The target was a Mop domain-containing protein with this sequence: MSQVPDASGVQIGAAAQALGVSVDTLRRWERDGRITFDRVGNRRSLPAAELARLLRERGTNTRSSARNRLTGVVVAVQRDGVMAQVDLACGPFRIVSLMSREAVDELDLKPGDTATASVKATTVVVERSG

The starting binder was an antibody Fv with these heavy (HC) and light (LC) chains: VH: QVQLQESGPGLVKPSETLSLTCTVSGFSISSYYWHWVRQAPGKGLEWLGVILTYGDTSYNTPFTSRLTISVDTSKNQFSLKLSSVTAADTAVYYCARDLVMAFDHWGQGTLVTVSS VL: EIVLTQSPDFQSVTPKEKVTITCRASQSVGKVLHWYQQKPDQSPKLLIKHAKYLESGIPSRFSGSGSGTDFTLTINSLEAEDAATYYCQQSSIDYTTFGQGTKLEIK

Co-folded model of the target and the binder:
């Protein structure tokens, strides 16, 4: 039987998915001293308290009152004269935002950046699958 | 200046595969999303599908079993294959660029006739 | 499925008149609705994007308005060259539909 006690930590792949960043990003953060991994066997493990802290910090970085927050990686930014389109990869989902050109320019978003989509509950549509 | 040009056979036999290519000049095909749209003679515009920057595709529901859209970045081209065609697939086929959800550039269109 | 219904299907018009074409969506599309002009044997040409923004090079006699489910294309002083078929389009990146078209002819 091979069970990993998880009360104390999260493996780097799972932590990256939960935080909406790449594993390489987490490795850079460790190198920069922004986070510290424990070692459990031969694997990096992010303490659960540390993951919870990082999730809270990312959740409070916006001024939005939206309840649905989806952190991901910017995969495309397109602009025309007045509008811009930002595509995020949020886990298995692609999230698309249509914004003013000025707003995207002020955020200085580029492919590869981490960003969070915020959606008000009142604008989410639910349909039966299938 | 951005230009799109459709190419391929103008006549296809029933039950065979319709195959078209859109050649893009003026921009890298990897920077935008690309659509196929068709128009039967005397009829309106019908969206077929899209290929995204990373090769993902989305197809209009009636075509999901017959349509394949692909990209060749080395030739700056994207392509359409529609299998098992019938006379109902006779149409002018257009490729188009998606810029912030609007189709701002269209090819000239190519007529494909499905006939014995 | 989002169905766009244009009105009218056909209109015979006199130069200098104001022409109004409507597009009604079966569910809200916000402001992501575009208008195209298609002359015989030509490709569609983008006129209005995102309900109201005039595409570069399009004459100012064209304007658009609306949001949600009800949209309008207006030609304030019709010119003979405006005889064409007009289509509305709703779009998200991975799903788009067109209205059935409105044909304008010169009397």
């Amino acid at each position: 039987m091979s069970q990993v006690p998880d009360a104390s930590g999260v493996q780097i792949g799972a932590a990256a998915q939960a935080l909406g960043v790449s594993v390489d990003t987490l490795r850079r953060w460790e190198r920069d001293g922004r986070i510290t991994f424990d070692r459990v066997g031969n694997r990096r493990s992010l303490p659960a308290a540390e993951l919870a802290r990082l999730l809270r910090e990312r959740g409070t970085n916006t001024r939005s009152s939206a309840r649905n927050r989806l952190t991901g990686v910017v995969v495309a930014v397109q602009r025309d004269g007045v509008m811009a389109q930002v595509d995020l990869a949020c886990g298995p989902f692609r999230i698309v935002s249509l914004m003013s050109r000025e707003a995207v320019d002020e955020l200085d978003l580029k492919p590869g950046d981490t960003a969070t989509a915020s959606v008000k509950a009142t604008t989410v549509v639910v349909e039966r699958s299938g | 200046q951005v230009q799109l040009q459709e190419s391929g056979p103008g006549l296809v036999k029933p039950s065979e595969t319709l195959s078209l290519t859109c050649t893009v000049s003026g921009f890298s095909i990897s920077s935008y999303y690309w659509h196929w749209v068709r128009q039967a003679p005397g009829k309106g515009l019908e969206w077929l599908g899209v290929i995204l920057t990373y090769g993902d595709t989305s197809y209009n529901t009636p075509f999901t079993s017959r349509l394949t859209i692909s990209v060749d970045t080395s030739k700056n081209q994207f392509s359409l294959k529609l299998s098992s065609v019938t006379a109902a697939d006779t149409a002018v086929y257009y490729c188009a660029r998606d810029l912030v959800m609007a189709f701002d550039h269209w090819g000239q269109g190519t007529l494909v006739t499905v006939s014995s | 499925e989002i169905v766009l219904t244009q009105s009218p299907d056909f209109q015979s018009v006199t130069p200098k008149e104001k022409v109004t074409i409507t597009c009604r969506a079966s569910q809200s599309v916000g402001k992501v609705l575009h208008w195209y002009q298609q002359k015989p044997d030509q490709s569609p040409k983008l006129l209005i994007k995102h309900a109201k923004y005039l595409e570069s090079g399009i004459p100012s006699r064209f304007s658009g308005s609306g949001s949600g489910t009800d949209f309008t294309l207006t030609i304030n002083s019709l010119e003979a060259e405006d005889a064409a078929t007009y289509y509305c389009q709703q779009s998200s990146i991975d799903y788009t539909t067109f209205g059935q078209g409105t044909k304008l002819e010169i009397k």

The site comprised target strand residues Val75, Ala76, Gln78, Arg79, Met83, Ala84, Gln85, Asp87, Arg94, Val96 and Leu98, and loop residues Asp80 and Val82. Numbering is sequential along each chain, and residues without HC or LC belong to the target. All structures and changes in binding were computed rather than measured. The starting Fv, which could not be placed reliably on the target, was the first lead.

The first design combined HC Leu52Glu in CDR-H2 with LC Ile93Ser in CDR-L3, and predicted affinity was about that of the start. The glutamate formed a salt bridge with Arg94, while the serine found no steady partner. The charge pair brought no evident net benefit, and neither substitution was kept.

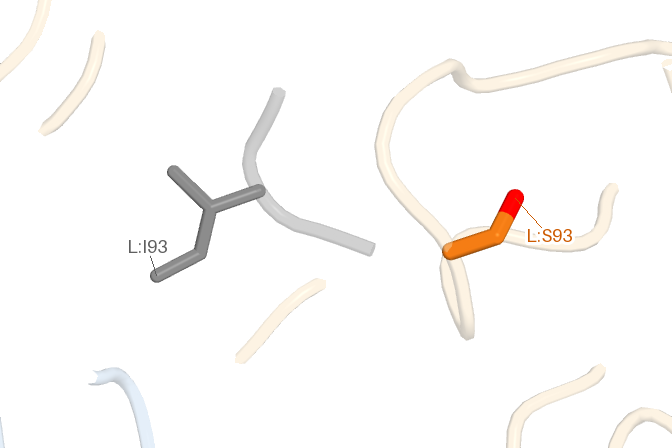
LC Ile93Ser is shown with the old binder laid onto the new pose and no target residue near enough to draw (close-ups show old side chains in gray, new ones in orange and target residues in blue). Dashes in these pictures mark polar contacts in a single prediction; some don't hold up in repeat predictions, and the text doesn't count them.

With HC Met101Arg in CDR-H3 and LC Asp94Trp in CDR-L3, predicted binding improved. The arginine hydrogen-bonded to Gln85 and lay against Leu98, as suits a long side chain with a polar tip, whereas the tryptophan only grazed Arg94. Their contributions were not separated here, and the pair became the current lead.

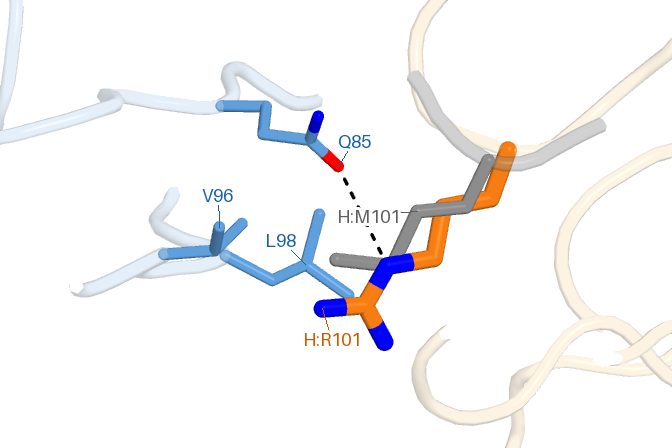
HC Met101Arg is shown with Gln85, Val96 and Leu98.

In the HC Tyr54Glu and HC Val100Ser variant, modelled recognition of the target was far poorer. The tyrosine had rested on Val75, and the valine had fitted against Gln78, Arg79, Met83 and Ala84, with a backbone hydrogen bond to Gln78. No reliable pose remained, perhaps because both replacements removed nonpolar surface, and the design was dropped.

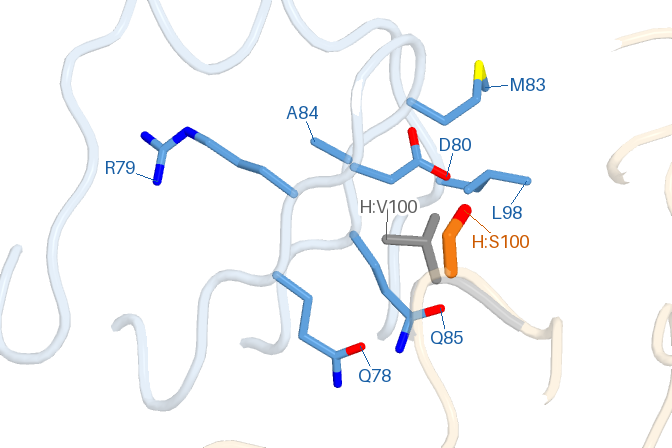
HC Val100Ser is laid onto the earlier pose, among residues including Gln78, Arg79, Met83 and Ala84.

The LC Trp94Asp and LC Thr96Ser variant's engagement with the target was predicted to remain about steady. The tryptophan's faint contact with Arg94 disappeared, neither new residue held a partner, and HC Val100 gained contact with Gln85. The current lead stood, but the tryptophan appeared dispensable, pointing to HC Arg101 as the source of the earlier gain.

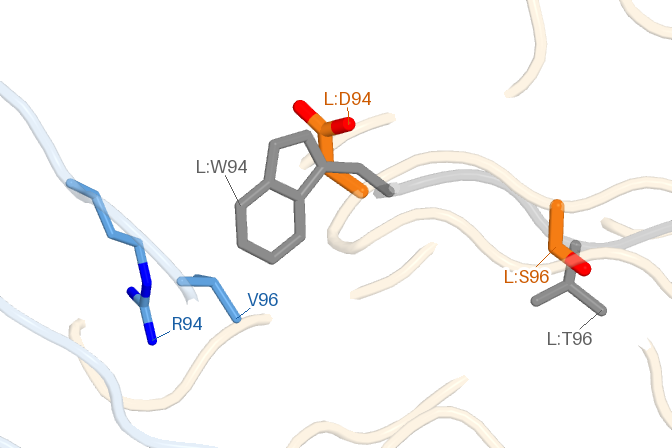
LC Trp94Asp and LC Thr96Ser are shown with Arg94 and Val96.

After HC Tyr54Trp and HC Leu99Asp, computed affinity diminished versus the current lead. The original residues had contacted Val75 and Asp80, respectively. The variant could not be placed with confidence and was discarded. A carboxylate near Asp80 may have been repelled, or the larger ring may have fitted poorly.

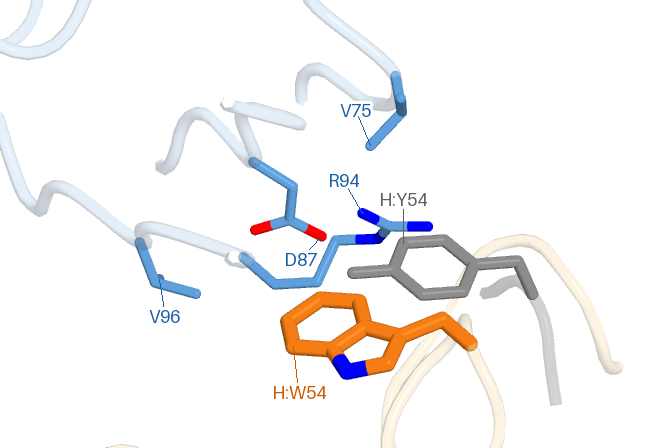
HC Tyr54Trp is shown with Val75, Asp87, Arg94 and Val96.

As for HC Tyr32Ser in CDR-H1 and HC Thr53Gln in CDR-H2, predicted binding was essentially unaffected. The tyrosine's packing on Gln78 and the threonine's hydrogen bond to Arg94 gave way to glancing contacts, and HC Tyr54 left Val75. These interactions therefore seemed nonessential, although the substitutions were not adopted.

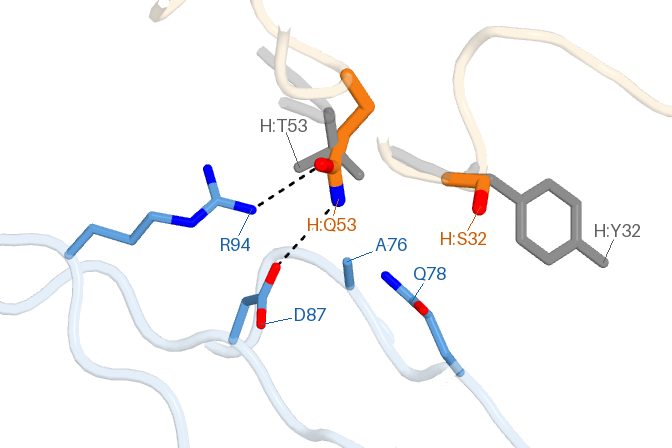
HC Thr53Gln and HC Tyr32Ser are shown with Ala76, Gln78, Asp87 and Arg94.

In the HC Leu52Ala and LC Lys31Ser variant, predicted recognition was better. The leucine had leaned on Arg94, but the alanine made no steady contact, nor did LC position 31 in CDR-L1 before or after. Elsewhere, hydrogen bonds formed from HC Tyr54 to Asp87 and LC His50 to Asp80. Those from HC Tyr33 to Gln85 and HC Thr53 to Arg94 lapsed, as did HC Tyr32 packing on Gln78. The benefit may thus have come from a resettling of the interface. Both substitutions were carried forward.

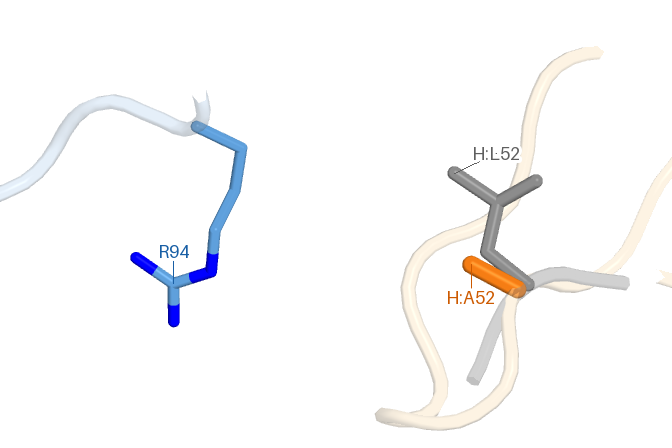
HC Leu52Ala is shown with Arg94.

The HC Tyr33Phe and HC Thr53Arg variant's engagement was expected to fade sharply. The tyrosine had hydrogen-bonded to Asp87, while the threonine had merely brushed Ala76. No dependable pose emerged, possibly because the hydroxyl was lost or a positive charge was added near Arg94. The current lead was unchanged.

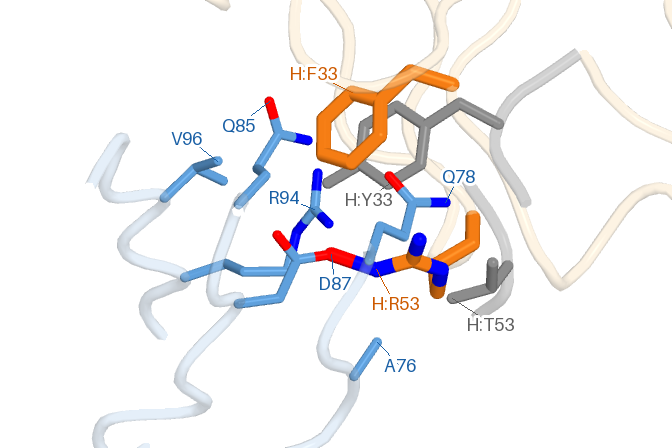
HC Tyr33Phe and HC Thr53Arg are shown with residues including Ala76, Asp87 and Arg94.

Following HC Asp56Tyr and LC Trp94Asp, computed affinity improved over the current lead. HC position 56 exchanged its salt bridge with Arg94 for packing, and the restored LC Asp94 supplied a salt bridge instead. HC Tyr33 and HC Tyr54 also gained hydrogen bonds to Arg94. Aromatic rings and a carboxylate suit arginine's flat, charged head. LC Asp94 had made no such bridge earlier, so its role seemed to depend on its surroundings. Both substitutions were kept.

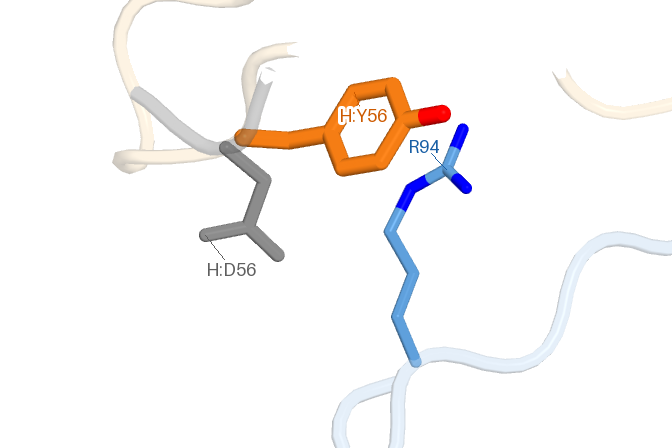
HC Asp56Tyr is shown with Arg94.

With HC Asp98Leu and HC Val100Leu in CDR-H3, predicted binding suffered greatly. HC position 98 still only skimmed Gln78, and HC Leu100 kept the backbone hydrogen bond but traded Met83 for Gln85. Despite some new contacts, the light chain lost its packing on Leu98, hydrogen bond to Asp80 and salt bridge with Arg94. Added bulk may have displaced it, and the design was set aside.

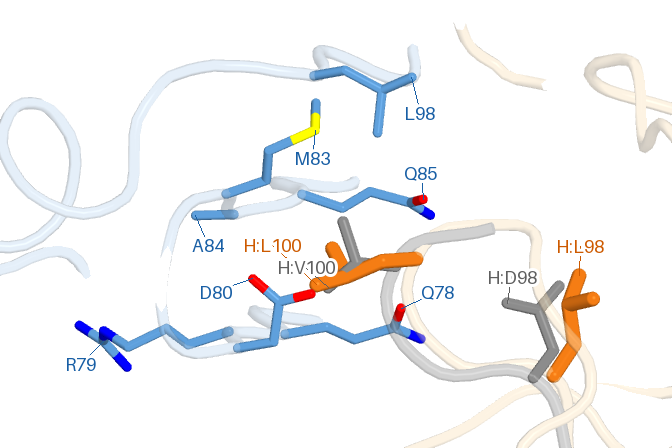
HC Val100Leu and HC Asp98Leu are shown with residues including Gln78, Asp80, Met83 and Gln85.

In the HC Tyr33His and HC Val100Arg variant, modelled recognition was much poorer. The tyrosine had bonded to Asp87 and Arg94, and the valine had nestled between Gln78 and Ala84. The variant had no credible pose and was not pursued. Histidine may have been too short, or arginine too large.

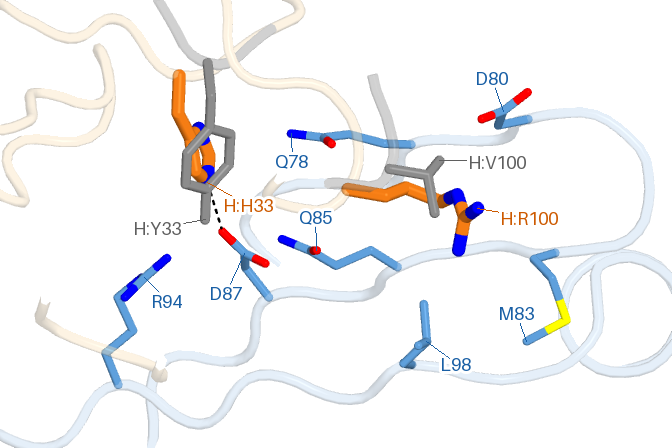
HC Val100Arg and HC Tyr33His are shown with residues including Gln78, Met83, Asp87 and Arg94.

The HC Ser31Gly and HC Tyr56Asp variant's engagement was predicted to weaken. Glycine, like serine, scarcely reached Gln78. The aspartate regained its salt bridge with Arg94, but HC Tyr54 lost its hydrogen bond there and its contact with Ala76. This suggested that the current lead's tyrosine, which was kept, better supported its neighbour, although glycine's flexibility could also have mattered.

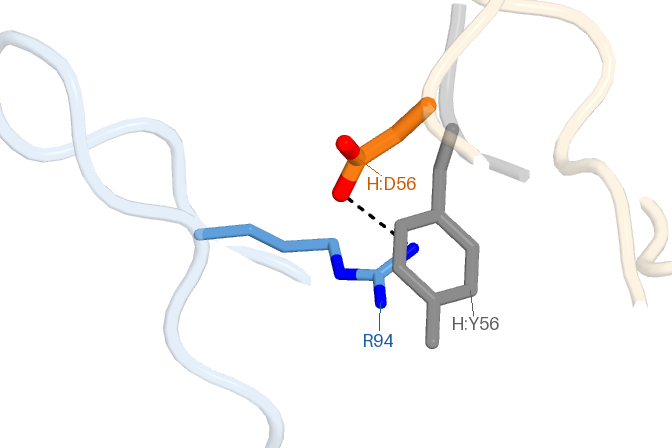
HC Tyr56Asp is shown with Arg94.

After HC Ser31His and HC Arg101Glu, computed affinity fell far below that of the current lead. The serine had been marginal, whereas the arginine had covered Leu98, despite lying near the like-charged Arg94. The variant could not be positioned reliably and was dropped, so reversing that charge offered no evident advantage.

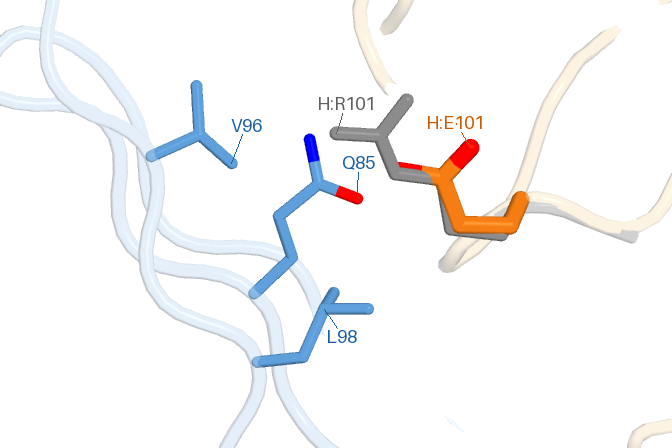
HC Arg101Glu is shown with Gln85, Val96 and Leu98.

As for HC Ser31Met and HC Tyr33Phe, predicted binding suffered. Methionine lost the serine's faint contact with Gln78. Phenylalanine lay against Gln78 and Asp87 but could not hydrogen-bond to Asp87 or Arg94. The missing hydroxyl was a plausible cause, though not an isolated one, and neither substitution was kept.

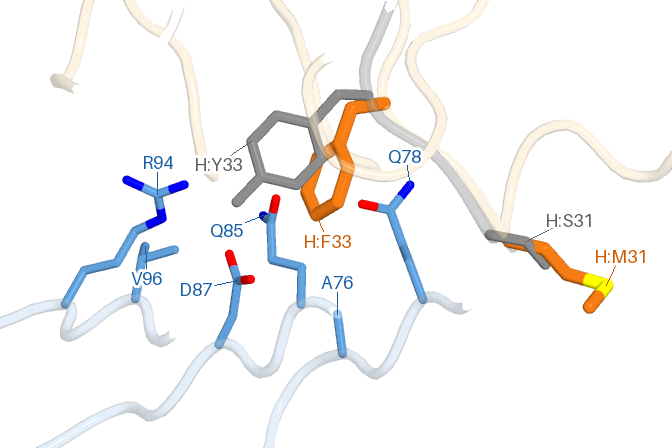
HC Tyr33Phe and HC Ser31Met are shown with residues including Gln78, Asp87 and Arg94.

In the HC Asp98Ala and LC Lys52Ser variant, modelled recognition was better. HC position 98 hardly met Gln78 in either form, and LC position 52 in CDR-L2 had no steady partner, so the contacts did not explain the gain. This design became the current lead.

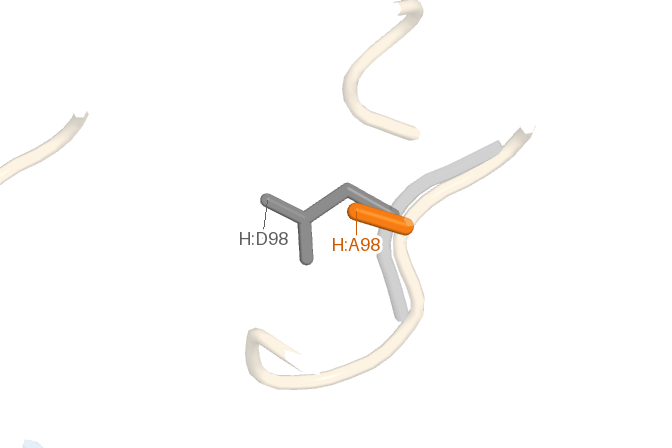
HC Asp98Ala is shown with no target residue near enough to draw.

The HC Leu99Phe and HC Arg101Gln variant's engagement was expected to fade markedly. Phenylalanine extended the leucine's contact with Asp80 to Gln78 and Arg79. Glutamine stayed on Leu98 but lacked the arginine's hydrogen bond to Gln85, and HC Tyr33 lost its hold on Gln78 and Gln85. Broader packing apparently did not offset these losses, and the design was discarded.

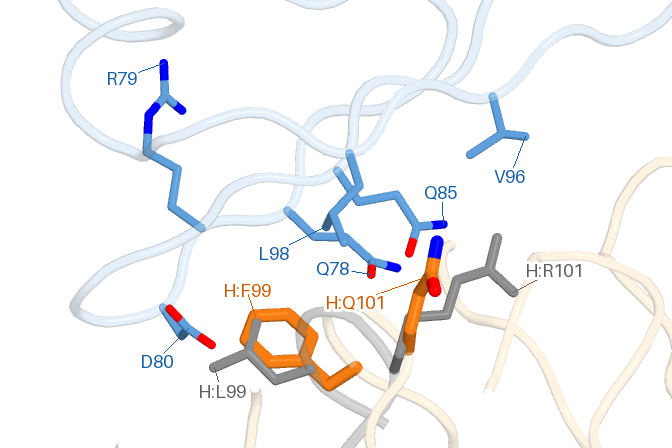
HC Leu99Phe and HC Arg101Gln are shown with residues including Asp80, Gln85 and Leu98.

The best design overall carried HC Leu52Ala, HC Asp56Tyr, HC Asp98Ala, HC Met101Arg, LC Lys31Ser and LC Lys52Ser. It was predicted to bind far better than the start, with moderate confidence in the modelled interface.

Its sequence was: VH: QVQLQESGPGLVKPSETLSLTCTVSGFSISSYYWHWVRQAPGKGLEWLGVIATYGYTSYNTPFTSRLTISVDTSKNQFSLKLSSVTAADTAVYYCARALVRAFDHWGQGTLVTVSS VL: EIVLTQSPDFQSVTPKEKVTITCRASQSVGSVLHWYQQKPDQSPKLLIKHASYLESGIPSRFSGSGSGTDFTLTINSLEAEDAATYYCQQSSIDYTTFGQGTKLEIK

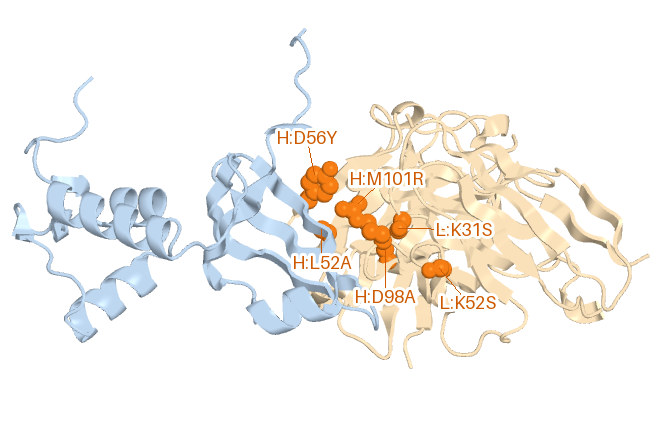
The final complex is shown with the target in pale blue, the binder in pale orange and side chains that differ from the start as orange spheres.

Overall, the predictions favored tyrosines at HC positions 33 and 54 to hydrogen-bond with Asp87 and Arg94, with HC Tyr56 packing on Arg94 and LC Asp94 pairing with its charge. In CDR-H3 they favored HC Leu99 against Asp80, a compact HC Val100 beside Gln78, Met83 and Ala84, and HC Arg101 reaching Gln85 and Leu98. Untested positions completed the interface: LC Lys49 and LC His50 as polar partners for Asp80, LC Tyr53 on Val82 and LC Val32 on Leu98. Small residues at HC positions 52 and 98 and LC positions 31 and 52 accompanied gains. With the caveat that substitutions came in pairs, the predictions argued against removing the HC Tyr33 hydroxyl, making HC Val100 larger or polar, replacing HC Arg101, or placing acids at HC positions 54, 56 and 99.